Client: My target is a HicB-like antitoxin domain protein from a toxin-antitoxin system. The site spans strands, helices and nearby loops, and my binder is a nanobody.

Target: MKTVLYRVILRPEPEGGYTAFVPTLPGCITYGADVDDAMAMAREAIELYVESLVAHGEEVPTEEGTLEYALTVNYAEAAGVNA

Starting nanobody: EVQLVESGGGLVQPGGSLTLSCAASGFTSEIVNMAWYRQAPGKKRELVAGIFPLDAIRHMDSVKGRFTISRDNAKNSVYLQMNSLRAEDTAVYYCAASTQTGVDLSLYWGQGTLVTVSS

This is the structural model for those sequences.
Amino acid sequence: MKTVLYRVILRPEPEGGYTAFVPTLPGCITYGADVDDAMAMAREAIELYVESLVAHGEEVPTEEGTLEYALTVNYAEAAGVNA
Amino acid sequence: EVQLVESGGGLVQPGGSLTLSCAASGFTSEIVNMAWYRQAPGKKRELVAGIFPLDAIRHMDSVKGRFTISRDNAKNSVYLQMNSLRAEDTAVYYCAASTQTGVDLSLYWGQGTLVTVSS
């Protein structure tokens, strides 16, 4: 049994719920009606994705060496330039 | 124009079978997965079965052994074979498709097809 960590990003949807995607696993996208559902769906999608990679003899991507930073930036809004 | 069109819903008795179809058209980006969700009145929309990258197939525990998701050779079409239907399977069934180009990803929904299981 190997343990691998993957970042999961939850994007709220206009109709409610969240799209969950996994940056290190391209195409690993799923949906949940709330955060708990989305995380449960993401876990199962990741497990399936990794299982399929192994079954196809493909290397399992990891986040080893990946750094994550949050940056705050300022930007100018288009104030006073109305259409 | 992007469309997902579900068909095959209807009224069926307990123990019966239905096959749902979903045809995708108008997509300019590659579809990376397709899935069926369902929503019963007063409940949250839940995954039923999906086909994910590398043709990985998942069925939720509540439908395992009764429902089978499959993909047609005619690309961008997905089916849900529903057997041994129960009253609890009554819901609107939605086809969903996801696209991803780099960091640009989208989730698309069909209009839904009603499945009613009652005697």

Consultant: The structures and effects I describe are computed predictions, plausible but unmeasured. Numbering runs sequentially along each chain, and edits always refer to the nanobody. Each mutant is compared with the parent sequence, the best design so far.

Client: Should I expect F52→G/R58→Q/Q100→E/L105→F to leave binding intact, or change it?

Consultant: Expect it intact, so the parent sequence stays. G52 gives up target L48, while Q58 trades a salt bridge to target E44 for a hydrogen bond to M41's backbone and packing along that helix. E100 and F105 keep their hydrogen bonds. Gains and losses may cancel.

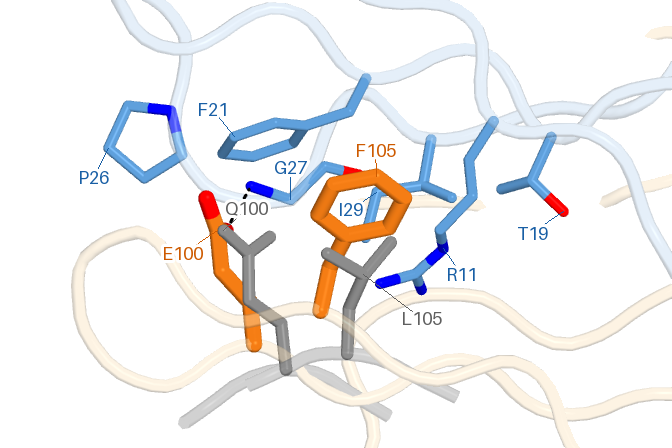
L105→F and Q100→E, with old side chains gray, new ones orange, and target residues including R11, F21 and G27 blue. Here and below, any dashes link polar atoms that lie close in one sampled model; the discussion ignores those that don't recur across predictions.

Client: Is L105→V worse at binding than the parent sequence?

Consultant: No, it's predicted to be better, and it carries forward. This CDR3 residue keeps its backbone hydrogen bond to target R11 and rests against F21 and I29, though packing against R11 goes. The smaller, branched valine may steady the loop.

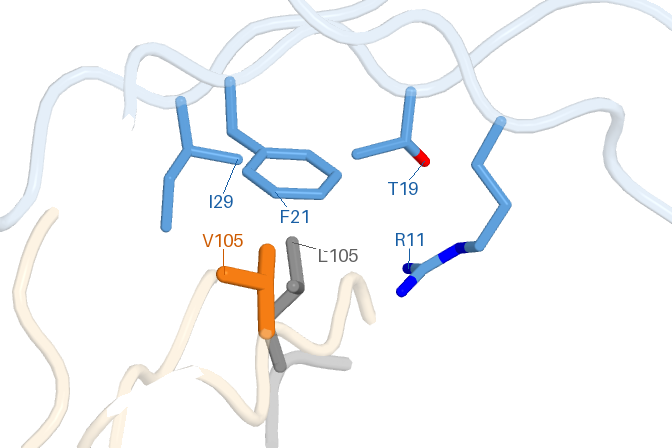
L105→V beside target R11, F21 and I29.

Client: How does Q100→E/V105→F/L107→F look for binding?

Consultant: Poor; predicted binding deteriorates sharply. Both phenylalanines add contact with target T19, but binder Y37 loses its hydrogen bond to target Y31's backbone. The rings may crowd the strands.

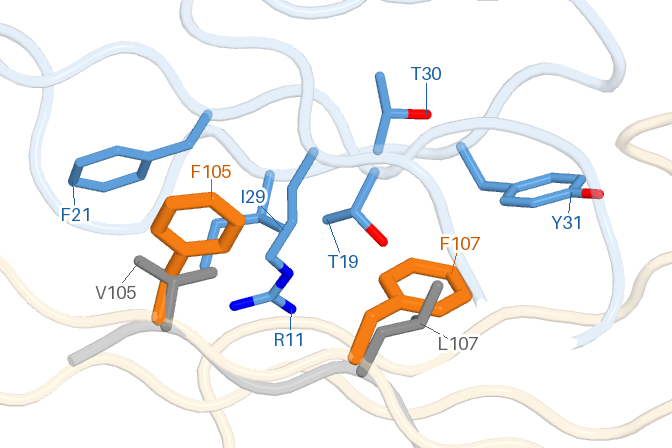
V105→F and L107→F near target T19, F21 and Y31.

Client: What does N33→P/Q100→N/L107→G do to binding?

Consultant: It greatly weakens predicted binding, leaving no reliable bound arrangement. Previously, N33 and Q100 hydrogen-bond to the target backbone and L107 leans on target Y31. Proline lacks asparagine's amide and glycine has no side chain, so several supports probably vanish together.

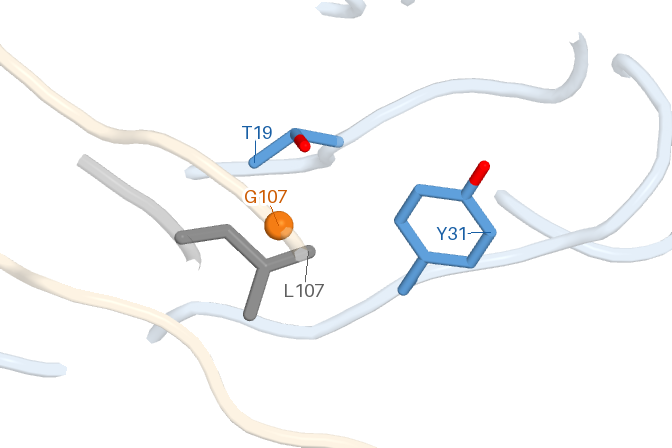
L107→G with target T19 and Y31.

Client: Is binding lower or higher after S98→N/V105→Q/S106→I/L107→H?

Consultant: Much lower, as modelled. Binder positions 98, 105 and 106 keep their contacts, but H107 only grazes target Y31. More polar side chains may suit the hydrophobic surface around target F21, I29 and Y31 poorly.

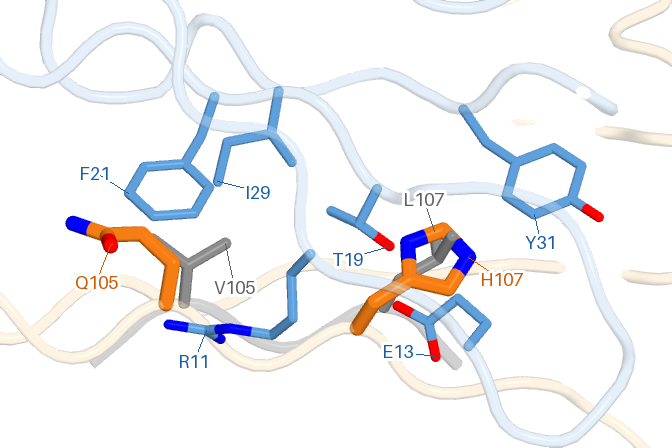
V105→Q and L107→H near target F21, I29 and Y31.

Client: Is N33→Q/L54→R/Q100→Y/L107→I a stronger binder than the parent sequence, or a weaker one?

Consultant: A far weaker one, by prediction. R54 gains a salt bridge to target E58, but Q33 and Y100 lose the hydrogen bonds to target G27, and I107 leaves target Y31. The new charge pair apparently cannot compensate.

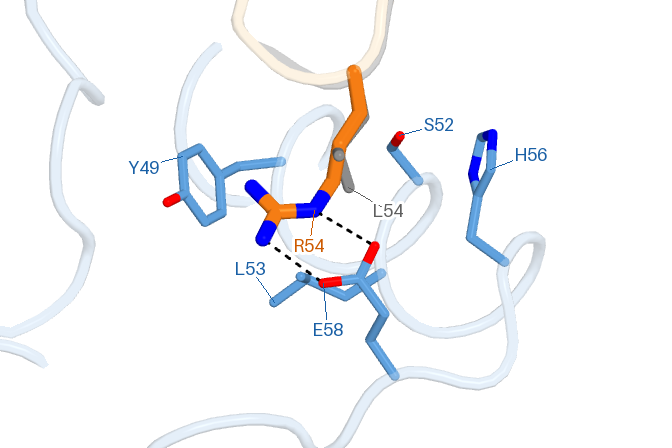
L54→R beside target S52, L53 and E58.

Client: Would V32→L/N33→M/L54→G leave binding intact, or change it?

Consultant: Expect a large change for the worse. L32 still meets target G27, but methionine cannot replace N33's hydrogen bonds to the backbone of target G27 and I29. G54 exchanges packing against target S52 and L53 for a backbone hydrogen bond to S52.

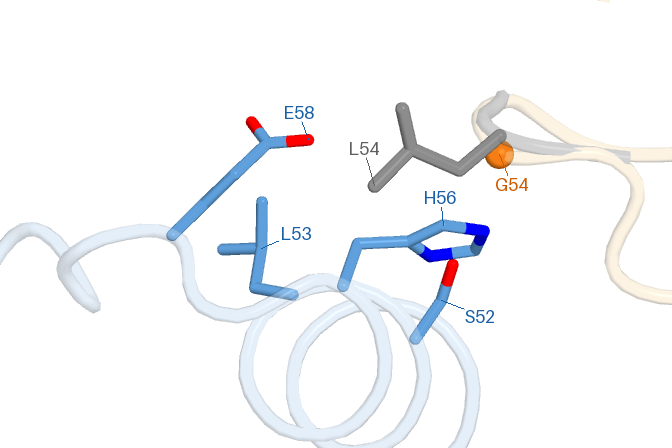
L54→G beside target S52, L53 and H56.

Client: Is F52→Y/A56→V/T99→N worse at binding than the parent sequence?

Consultant: Yes, predicted to be far worse. Y52 loses phenylalanine's contact with target L48, although V56 keeps its own and adds target S52. Position 99 stays peripheral. Tyrosine's extra hydroxyl may fit badly, but that edit isn't isolated.

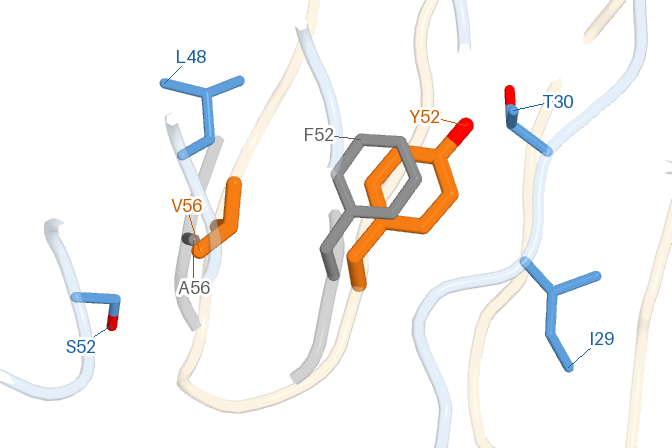
F52→Y and A56→V near target T30, L48 and S52.

Client: How does N33→F/F52→M/I57→M/R58→A look?

Consultant: Poor; computed binding falls steeply. M52 finds target C28, A45 and Y49, and position 57 changes little. However, F33 loses the hydrogen bonds to the target backbone, and A58 loses the salt bridge to target E44. Those polar losses probably outweigh the new packing.

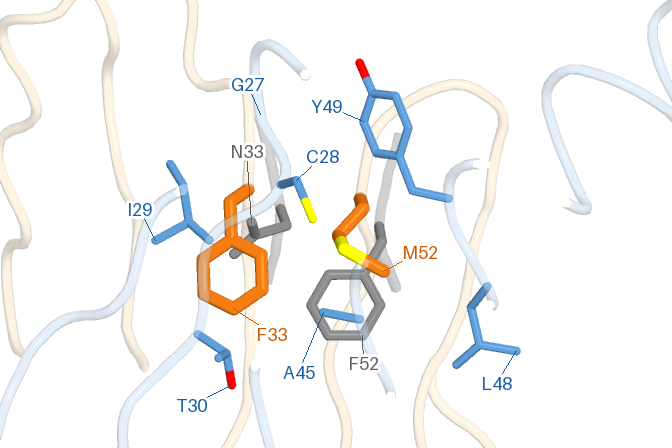
F52→M and N33→F among target G27, I29, A45 and Y49.

Client: What does I57→W do to binding?

Consultant: It weakens predicted binding. I57 only brushes target L48, and tryptophan makes no lasting contact. Yet binder neighbours L54 and A56 lose packing and R58 loses its salt bridge, suggesting that the bulky ring shifts CDR2.

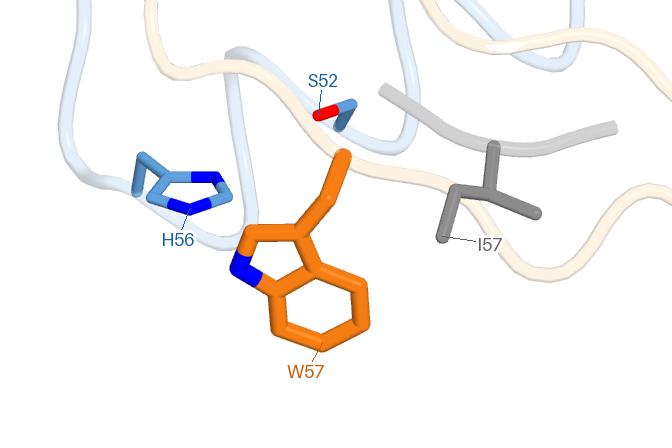
I57→W near target S52 and H56, with the old binder laid onto the new pose.

Client: Is binding lower or higher after L54→R/H59→Y/Q100→E/V105→Y?

Consultant: Lower, as modelled. R54 again pairs with target E58 while leaving S52. E100 and Y105 retain the earlier contacts, and Y59 stays off the interface. Binder Y37 loses a hydrogen bond to target T30, but no single cause stands out.

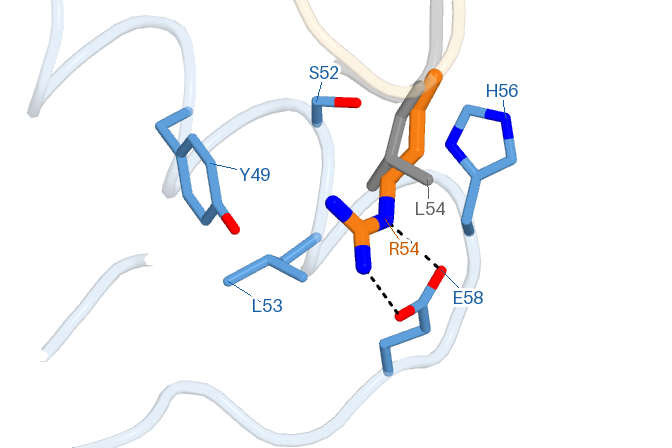
L54→R with target S52, H56 and E58.

Client: Does Q100→V make a stronger binder or a weaker one?

Consultant: A weaker one, by prediction. Glutamine hydrogen-bonds to the backbone of target G27, whereas valine merely skims G27 and I29. As a lone edit, this suggests that the polar contact matters.

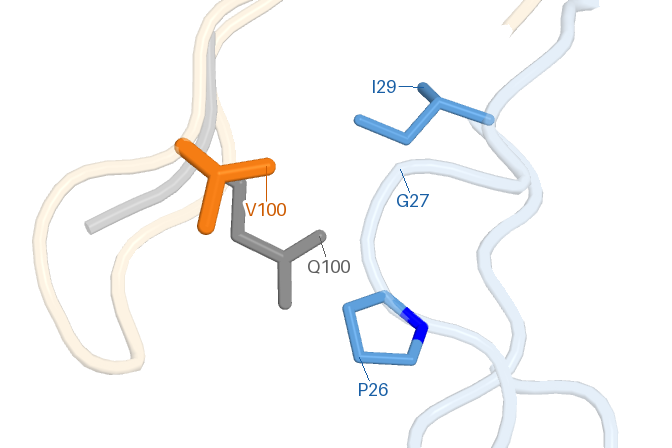
Q100→V beside target P26, G27 and I29.

Client: Should I expect L107→R to leave binding intact?

Consultant: No, expect a change for the worse. Arginine still lies against target Y31 and adds T30, but binder Y37 loses its hydrogen bond to that threonine. A long, charged side chain may disturb this corner.

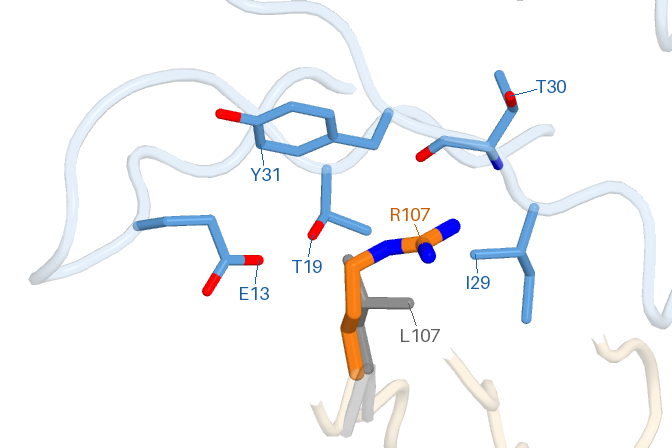
L107→R near target T19, T30 and Y31.

Client: Is V32→I/M34→T/R58→Q/L107→F worse than the parent sequence?

Consultant: Yes, predicted binding is worse. I32 keeps target G27, and T34 stays off the interface. Q58 swaps the salt bridge for a bond to target M41's backbone, and F107 spreads across the target strands. These contacts don't readily explain the decline.

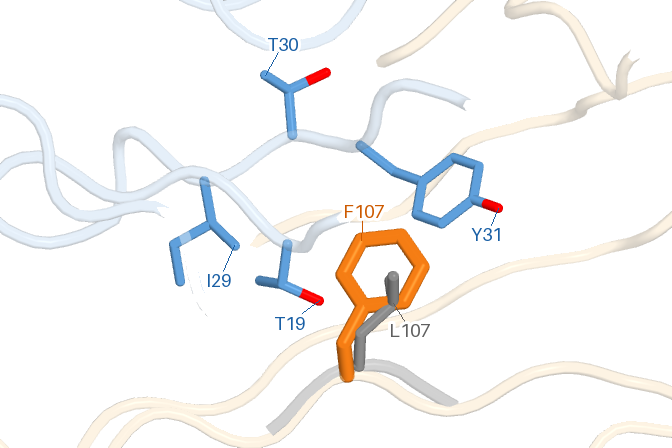
L107→F with target T19, I29, T30 and Y31.

Client: How does P53→L/I57→K/R58→Q/V105→L look for binding?

Consultant: Promising: predicted binding improves, and this becomes the parent sequence. In place of arginine's salt bridge, Q58 hydrogen-bonds to target T30, E44 and M41's backbone while nestling against A45 and L48. Binder L53 touches less than proline, and K57 and L105 change little. Q58 is a plausible contributor, though earlier mutants containing it bring no gain.

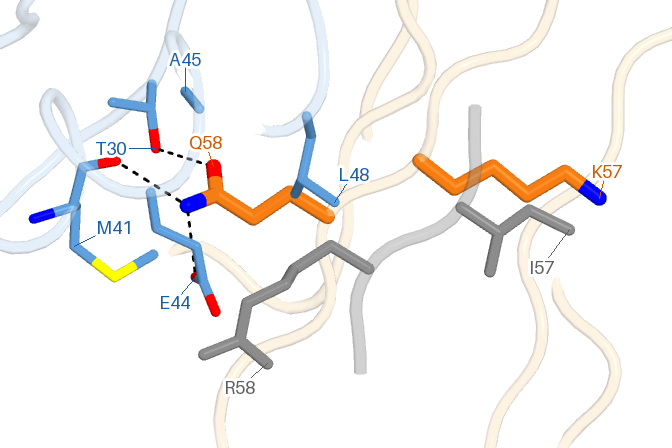
R58→Q and I57→K near target T30, M41, E44 and L48.

Client: What does V32→L/L54→K/Q58→R do to binding?

Consultant: It severely weakens predicted binding, with no dependable placement on the target. In the parent sequence, V32 meets target P26 and G27, L54 meets target L53 and H56, and Q58 links strand and helix. Larger or charged replacements may disrupt those fits.

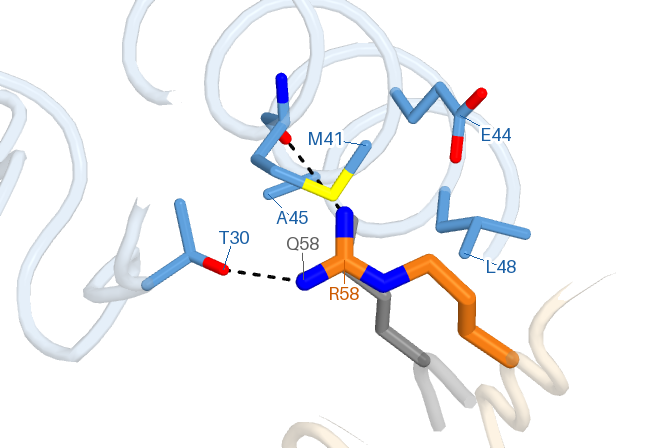
Q58→R with target T30, M41 and E44.

Client: Is binding lower or higher after L53→I/L54→I/A56→G/G102→E?

Consultant: Far lower in the prediction, and the new contacts are too uncertain to read. Of the replaced residues, only L54 engages firmly, at target S52, L53 and H56. Altering it and moving glycines around may reshape the loops.

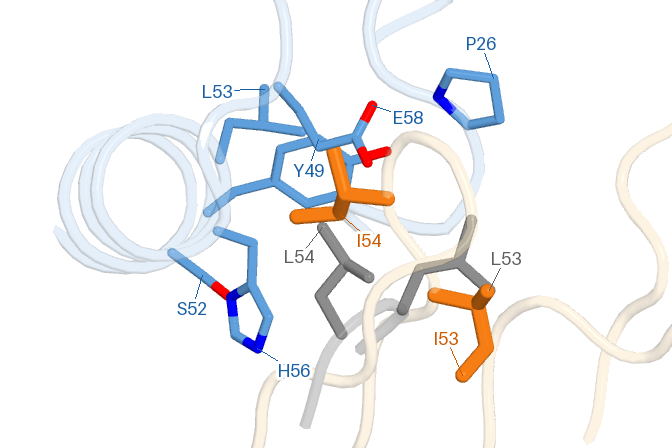
L54→I and L53→I near target Y49, S52 and H56, with the mutant laid onto the earlier design's pose.

Client: Which better describes F52→T/L53→I/L107→I: a stronger binder or a weaker one?

Consultant: A stronger binder, as computed, so all three edits carry forward. T52 keeps target Y49 but releases A45, I53 makes no steady contact, and I107 remains marginal. Binder Q100 gains packing against target P26, while binder N33 and L54 each lose some contact. The reason for the gain isn't evident.

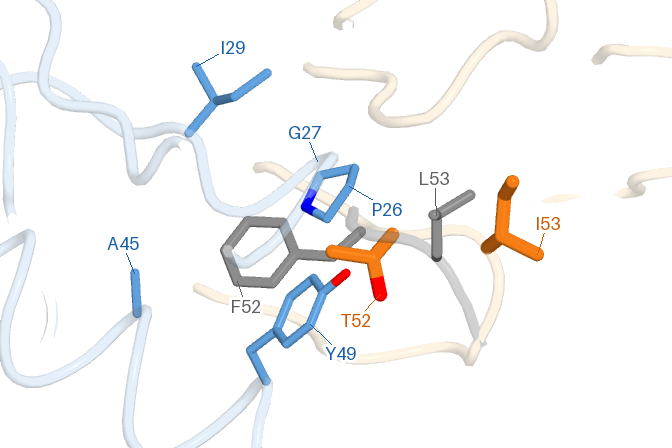
F52→T and L53→I near target P26, A45 and Y49.

Client: Would L54→G/Q58→R/Q100→E/V103→G leave binding intact, or change it?

Consultant: Expect it to become much worse, with no trustworthy bound structure. The glycines remove side chains that rest on target H56, I9 and P23, and both hydrogen-bonding glutamines become charged. Any of these could contribute.

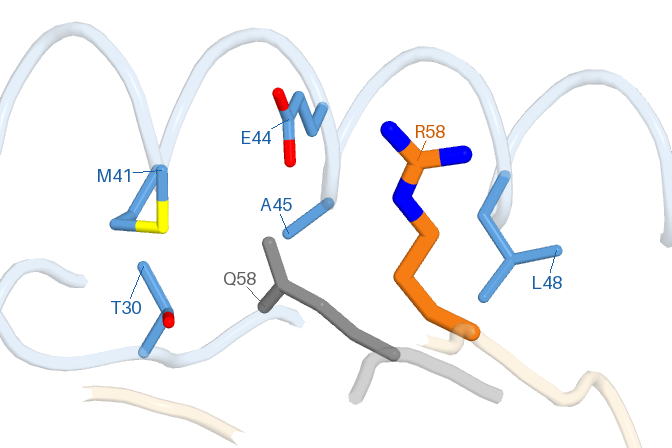
Q58→R beside target M41, E44, A45 and L48.

Client: Which design comes out best overall?

Consultant: The one carrying F52→T/P53→I/I57→K/R58→Q/L107→I relative to the start, with position 105 back at leucine. Its predicted binding is far better than the starting design's, and its interface is modelled with confidence.

Its sequence: EVQLVESGGGLVQPGGSLTLSCAASGFTSEIVNMAWYRQAPGKKRELVAGITILDAKQHMDSVKGRFTISRDNAKNSVYLQMNSLRAEDTAVYYCAASTQTGVDLSIYWGQGTLVTVSS

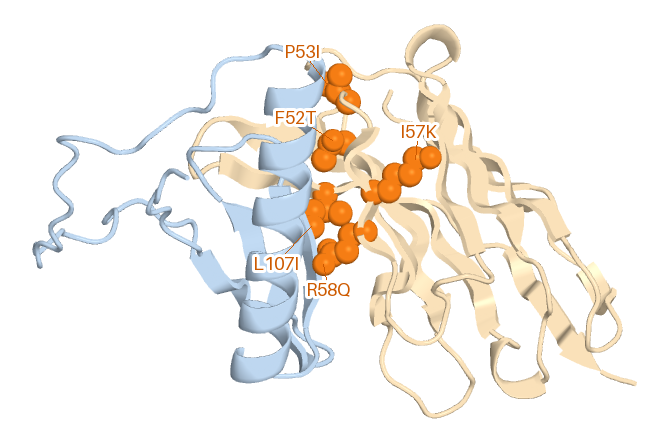
The whole final complex, with the target pale blue, the binder pale orange and side chains that differ from the start as orange spheres.

Client: So what does this target want from a binder?

Consultant: The predictions favor hydrogen bonds to its backbone around G27, supplied by binder N33 and Q100. They favor aliphatic side chains nearby: valine or leucine at 105 against target F21 and I29, and V103 against target I9 and P23. Along the helix, they favor leucine at 54 and, in the final combination, glutamine at 58 and a small threonine at 52. From the framework, Y37 and L47 cover target Y31, while R45 and K64 pair with target E15 and E44.

As single edits, tryptophan at 57, valine at 100 and arginine at 107 are disfavored. Every mutant replacing binder N33 or L54 also fares worse, though always alongside other edits. Avoid adding bulk or charge just to gain contacts, especially at the cost of existing hydrogen bonds.